# Editing a nanobody against ThiS

Our target is the thiamine biosynthesis protein ThiS from Desulfobulbales: MQVRVKLLGTLPSSYRGIYPPEGLILGVPAKTTISGLVDMLGIPREQVALVTINGLLAKADDPAVENAVIKMMQHLAGG

Our starting binder is a nanobody, numbered sequentially along its chain: QVQLQESGGGLVQPGGSLRLSCAASGDISSIKAVGWYRQSPGKQRELVATILSRGDSAHVYSVKGRFTISRENAKNAWYLQMNSLKPEDTGVYYCHAFLSFGRESWGQGTQVTVSS

Structure prediction before any mutation:
Amino acid sequence: MQVRVKLLGTLPSSYRGIYPPEGLILGVPAKTTISGLVDMLGIPREQVALVTINGLLAKADDPAVENAVIKMMQHLAGG
Amino acid sequence: QVQLQESGGGLVQPGGSLRLSCAASGDISSIKAVGWYRQSPGKQRELVATILSRGDSAHVYSVKGRFTISRENAKNAWYLQMNSLKPEDTGVYYCHAFLSFGRESWGQGTQVTVSS
Repeated sequence: MQVRVKLLGTLPSSYRGIYPPEGLILGVPAKTTISGLVDMLGIPREQVALVTINGLLAKADDPAVENAVIKMMQHLAGG
Repeated sequence: QVQLQESGGGLVQPGGSLRLSCAASGDISSIKAVGWYRQSPGKQRELVATILSRGDSAHVYSVKGRFTISRENAKNAWYLQMNSLKPEDTGVYYCHAFLSFGRESWGQGTQVTVSS
């Protein structure tokens, strides 16, 4: 299935490839979890504070959804 | 620590095939995912495909149906089978290991050239 992953804030610097303005368009297996997707992108999980699927807050074990826009955000820290 | 050695690059005509190999040594159990990235002339490195240690794989949409990433557990080796190669696939292909505790390792790269 296809998903679009958008990395917000500082997360593009944790991703080891070029991050395009339209986001990363990926083909993934059915039932790919949010935590699996983060690992696939090589981003340390502790850098990801919030994930939404089509604007709805998601949990690490939630499955990706066909043609979803998945947004990942860093911790909002005082540093 | 994980060390990666790439092989299998070369010169091929459009429509041809190549199989890239990435052999890992060291702390293999720390590997969470292995990915292939490519850097085309004049461009920045981009993800091509990635596979979790559990076997689930992903790819960028532009290589859908042409490239397959796989793992051979017995040899601690990962492969990128590249079919129907196009001139835009030309570049240096890097194997990348994403490790426990946010660590990573890179191979040295292998050149793939698709030219008529």

Every structure and binding effect here is a computed estimate that experiments would still have to confirm.

## 1. F98W

The predicted outcome of F98W is a loss of binding. In the starting design, F98 of the binder's CDR3 loop rests against target D39, G42, I43 and P44. With tryptophan, the complex cannot be modelled reliably, perhaps because the larger ring fits this patch poorly. The starting design remains our template, the best design so far.

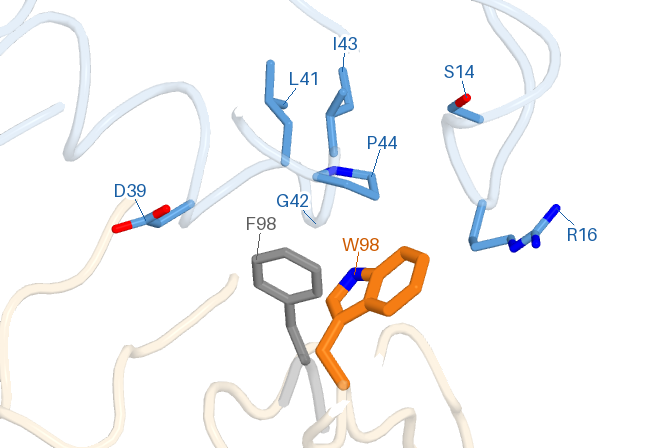
F98W near target D39, G42, I43 and P44, with the old side chain gray, the new one orange and target residues blue. These views use one predicted model apiece and draw its polar contacts as dashes; a bond that most other predictions lack is treated as absent in the text.

## 2. A33H

With the template as the baseline, A33H lowers predicted affinity. The binder's A33, in CDR1, only grazes target D39, and histidine leaves the binding mode uncertain. There may be too little room for a ring, and we keep alanine.

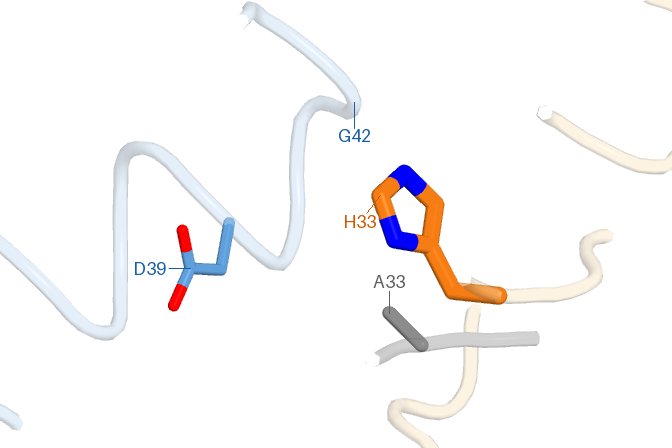
A33H beside target D39 and G42.

## 3. E104R

According to the prediction, the E104R variant binds worse than the template. E104, in CDR3, lies against target R16 and forms a salt bridge with it. Arginine would put two positive charges together, which plausibly explains why no dependable complex emerges. The edit is dropped.

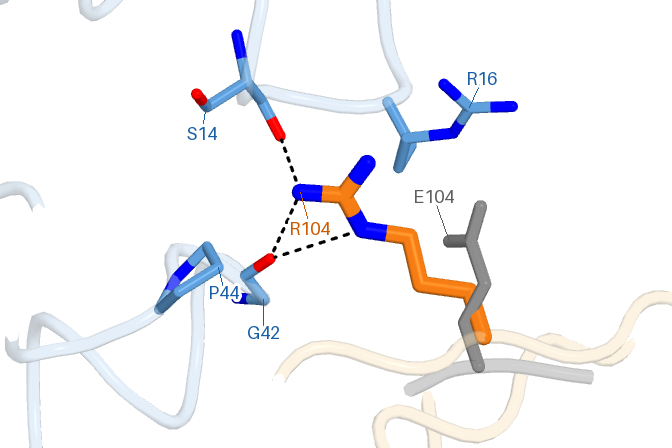
E104R with target S14, R16, G42 and P44.

## 4. F98K

Set against the template, the F98K variant is expected to bind more weakly. You might imagine lysine reaching target D39, but the model finds no convincing arrangement. A flexible, charged chain seems a poor substitute for a flat ring over target G42, I43 and P44, so F98 stays.

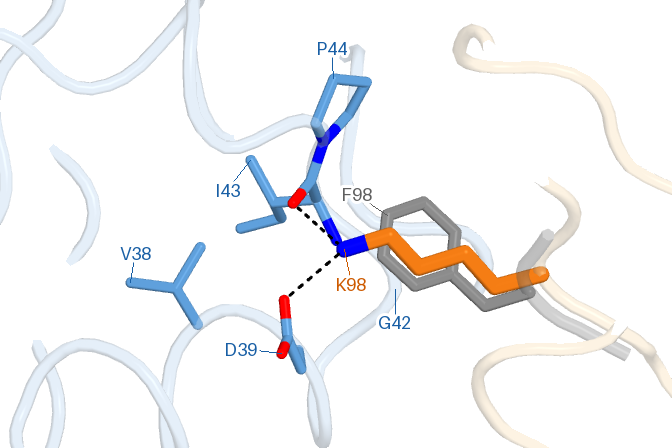
F98K near target D39, G42, I43 and P44.

## 5. L52Y

As for L52Y, predicted binding goes down. L52, in CDR2, sits against G36, D39 and M40 on a target helix. With tyrosine the placement becomes uncertain, possibly because its long, rigid ring cannot nestle where leucine does. We keep leucine.

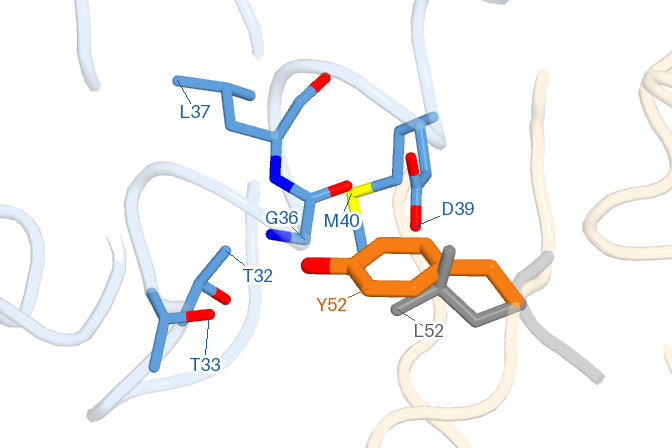
L52Y laid onto the earlier design's pose, near target G36, D39 and M40.

## 6. D56K+S100R

The computed outcome of D56K+S100R is a gain in binding. In CDR2, D56 only brushes target P29 and M40, whereas K56 hydrogen-bonds to the backbone of target A30. Position 100, in CDR3, has no lasting target contact as either serine or arginine.

The new bond is a tempting explanation, but the edits arrive together and we cannot divide the credit. Both enter the template.

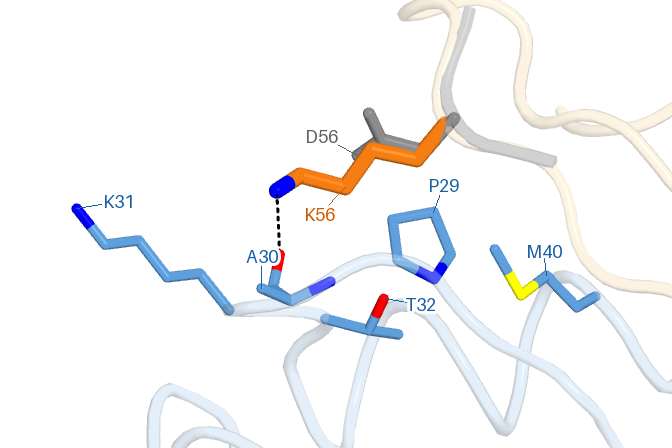
D56K beside target P29, A30, K31, T32 and M40.

## 7. S57A

Relative to that new template, S57A raises predicted affinity. Serine and alanine at this CDR2 position both skim target G27, V28, P29 and M40, so look at the neighbors. Binder K56 gains packing on target T32, while binder A58 and H59 lose their packing on target V28 and G27, respectively.

Removing the hydroxyl may let the loop settle differently, though this mixed exchange does not clearly explain the gain. We carry A57 forward.

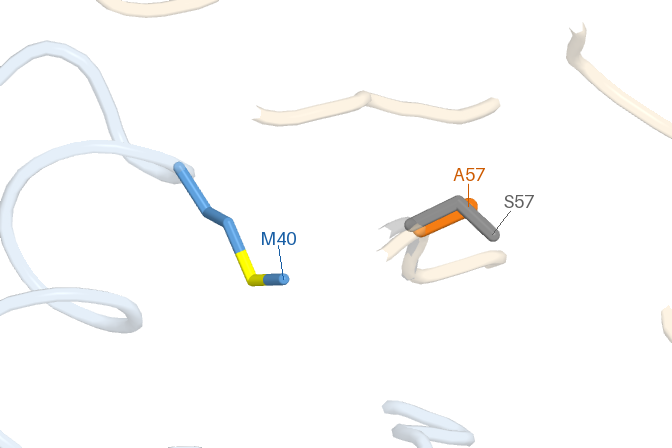
S57A beside target M40.

## 8. A57T

The prediction has the A57T variant binding worse than the template. Threonine makes the same glancing contacts as alanine. Binder K56 gains a hydrogen bond to the backbone of target K31 but stops packing on target P29 and T32, while binder H59 packs on target G27 again.

An extra hydrogen bond, then, is no guarantee. Since alanine beats both serine and threonine, this spot may prefer a small side chain without a hydroxyl. A57 stays.

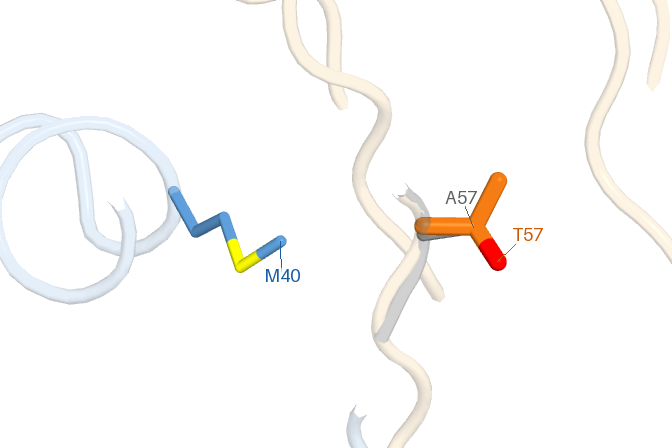
A57T beside target M40.

## 9. A58S

So how does A58S compare with the template? It is predicted to bind far more weakly. The methyl group of A58, in CDR2, sits against target M40, and with serine there is no trustworthy model of the complex. A hydroxyl is probably costly in a snug, nonpolar spot, so we keep alanine.

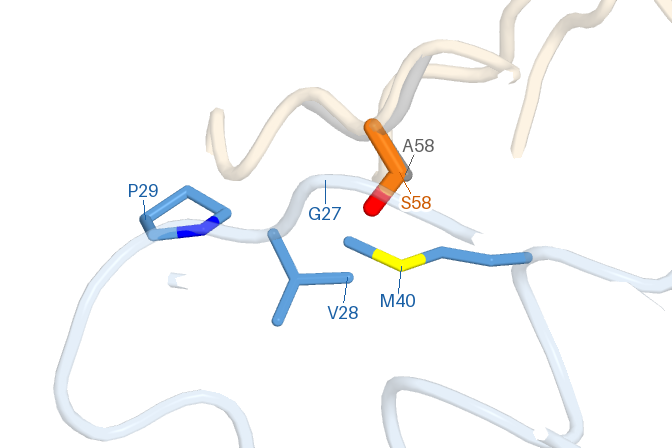
A58S laid onto the earlier design's pose, near target G27, V28, P29 and M40.

## 10. F98L

With F98L, predicted binding drops sharply. Leucine is hydrophobic too, yet it yields no reliable complex. Taken with the tryptophan and lysine results, this suggests that the patch around target G42 and P44 suits phenylalanine's particular size and flat shape. F98 remains.

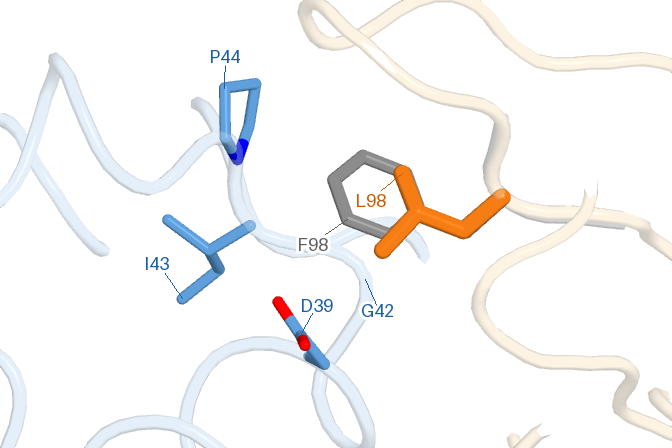
F98L with target D39, G42, I43 and P44.

## 11. G102E

The modelled outcome of G102E is a large loss of binding. G102, in CDR3, makes only fleeting contact with target P44, and glutamate leaves the pose unresolved. The loop may need glycine's backbone freedom, or the site may disfavor a negative charge. We discard the edit.

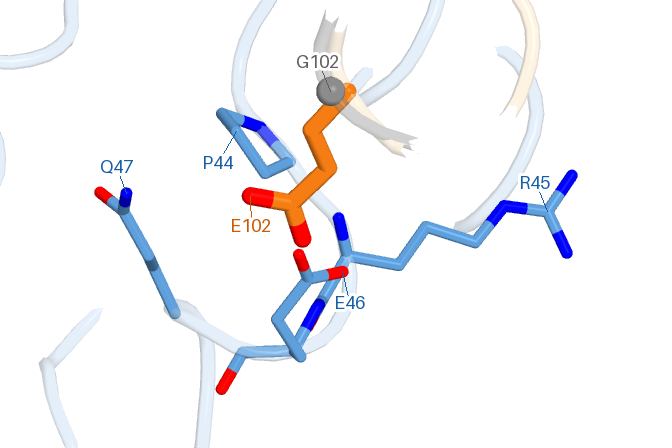
G102E laid onto the earlier design's pose, near target P44, R45, E46 and Q47.

## 12. L52N

Against the template, L52N greatly lowers predicted affinity. Asparagine is close to leucine in size but polar, and the model no longer settles on a binding mode. With tyrosine also losing, the target helix at G36, D39 and M40 appears to favor a medium-sized, nonpolar partner. L52 stays.

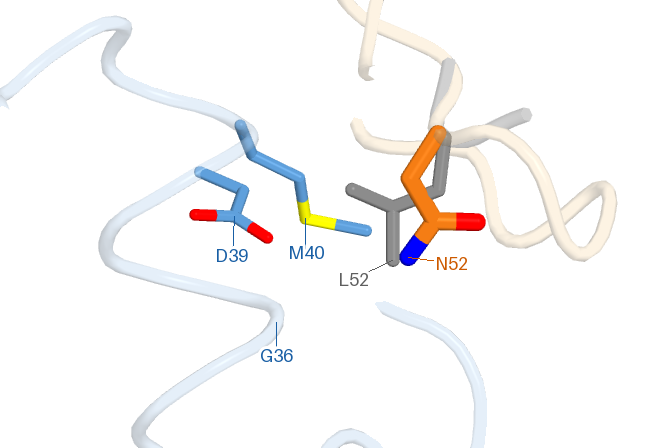
L52N laid onto the earlier design's pose, near target G36, D39 and M40.

## 13. E104W

According to the prediction, the E104W variant binds better than the template. The salt bridge to target R16 disappears, but tryptophan still lies against that arginine, and binder H96 now packs on it too.

Aromatic rings can pair favorably with arginine's flat, positive end, and exposed salt bridges are often worth little in water. That would explain why tryptophan beats glutamate here, while arginine loses to it. W104 joins the template.

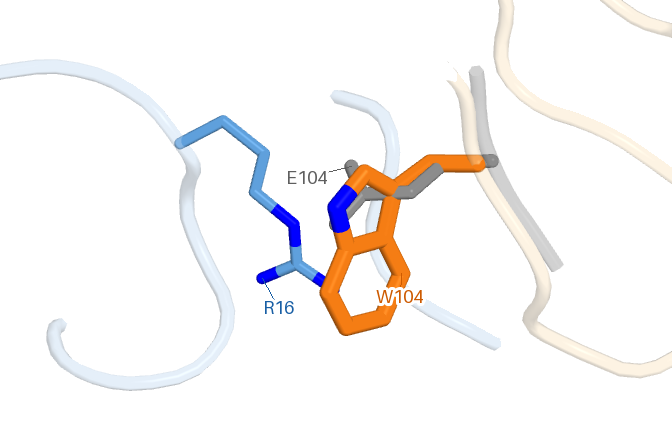
E104W beside target R16.

## 14. G102D

Next to the updated template, the G102D variant is expected to bind far more weakly. Aspartate makes no stable target contact, the binder shifts position, and its F98 loses contact with target P44. Both acidic replacements do badly, so we cannot separate the cost of adding charge from that of losing glycine. We keep G102.

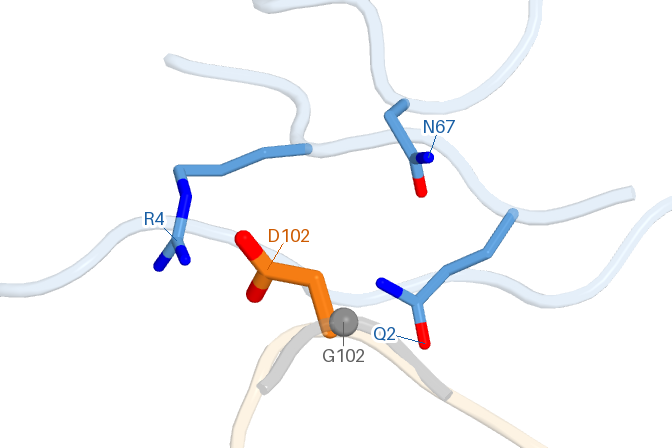
G102D with the old binder laid onto the new pose, showing target Q2, R4 and N67.

## 15. A58R

For A58R, predicted binding falls steeply. A long, charged side chain replaces the methyl against target M40, and no credible pose results. Like the serine result, this points to a tight, nonpolar site, and A58 stays.

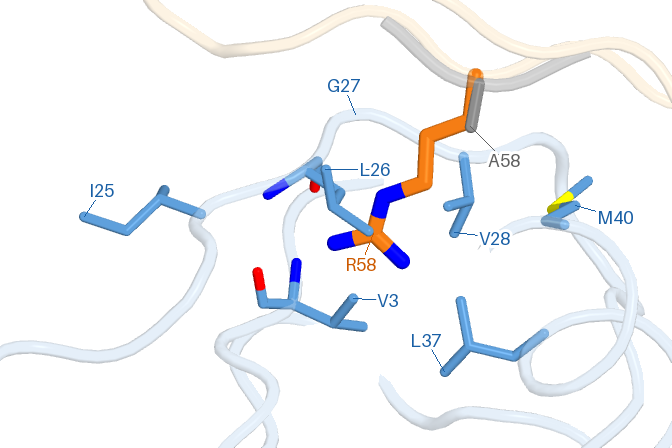
A58R laid onto the earlier design's pose, near target L26, G27, V28 and M40.

## 16. R54E

The predicted outcome of R54E is a gain in binding. Neither arginine nor glutamate at this CDR2 position holds a contact with the target, so the contacts do not explain it. Longer-range electrostatics or loop shape could be involved. We carry E54 forward.

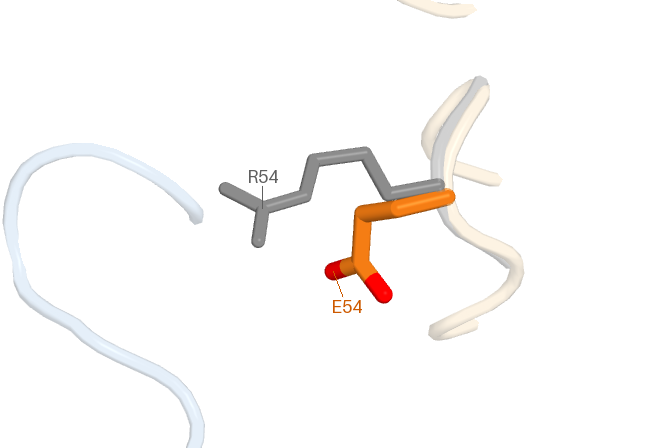
R54E, with no target residue close enough to be drawn.

## 17. K56I

With the template as the baseline, K56I leaves predicted affinity about the same. Lysine lies along target P29, K31 and T32, while isoleucine keeps the first two and trades T32 for M40. This suggests that packing matters more here than positive charge. With no clear gain, K56 stays.

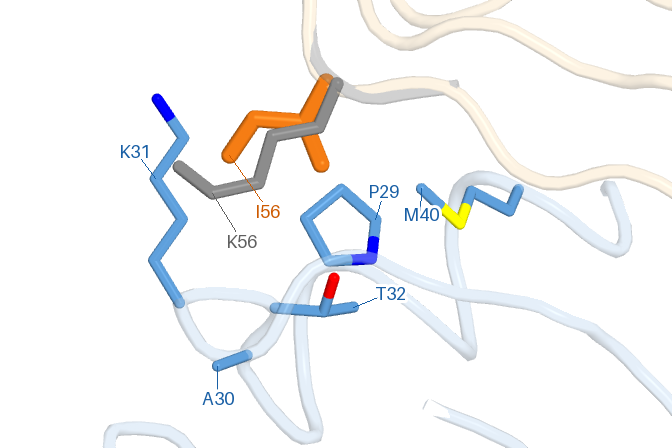
K56I with target P29, A30, K31, T32 and M40.

## What this target wants from a binder

The best design carries R54E+D56K+S57A+S100R+E104W and is predicted to bind far better than the start, with a confidently modelled interface: QVQLQESGGGLVQPGGSLRLSCAASGDISSIKAVGWYRQSPGKQRELVATILSEGKAAHVYSVKGRFTISRENAKNAWYLQMNSLKPEDTGVYYCHAFLRFGRWSWGQGTQVTVSS

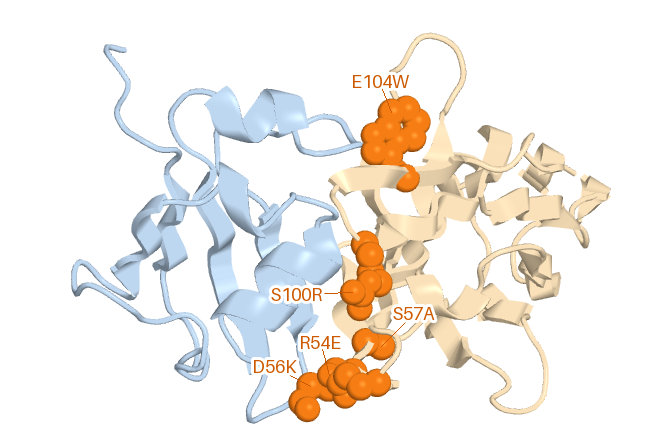
The final complex, with the target pale blue, the binder pale orange and side chains that differ from the start as orange spheres.

The predictions favor a close, largely nonpolar fit around target M40, with leucine at binder position 52 and alanine at 57 and 58. Beside these, position 56 accepts lysine or isoleucine against target P29 and K31. In CDR3, they favor phenylalanine at 98 over target G42 to P44, glycine at 102, and tryptophan at 104, which joins binder Y37, H96 and W106 around target R16. E54 is favored for unclear reasons, and R100 is never tested alone.

Other modelled contacts go untested but look worth preserving. Binder K32 forms a salt bridge with target D39, and binder T50 hydrogen-bonds to the backbone of target M40. Binder R45, H59 and Y61 pair backbone to backbone with target I18, G27 and I25, respectively.

Finally, the predictions argue against bulky rings at binder positions 33 and 52, polar side chains at 52, 57 and 58, replacing F98, acidic residues at 102, and a positive charge facing target R16.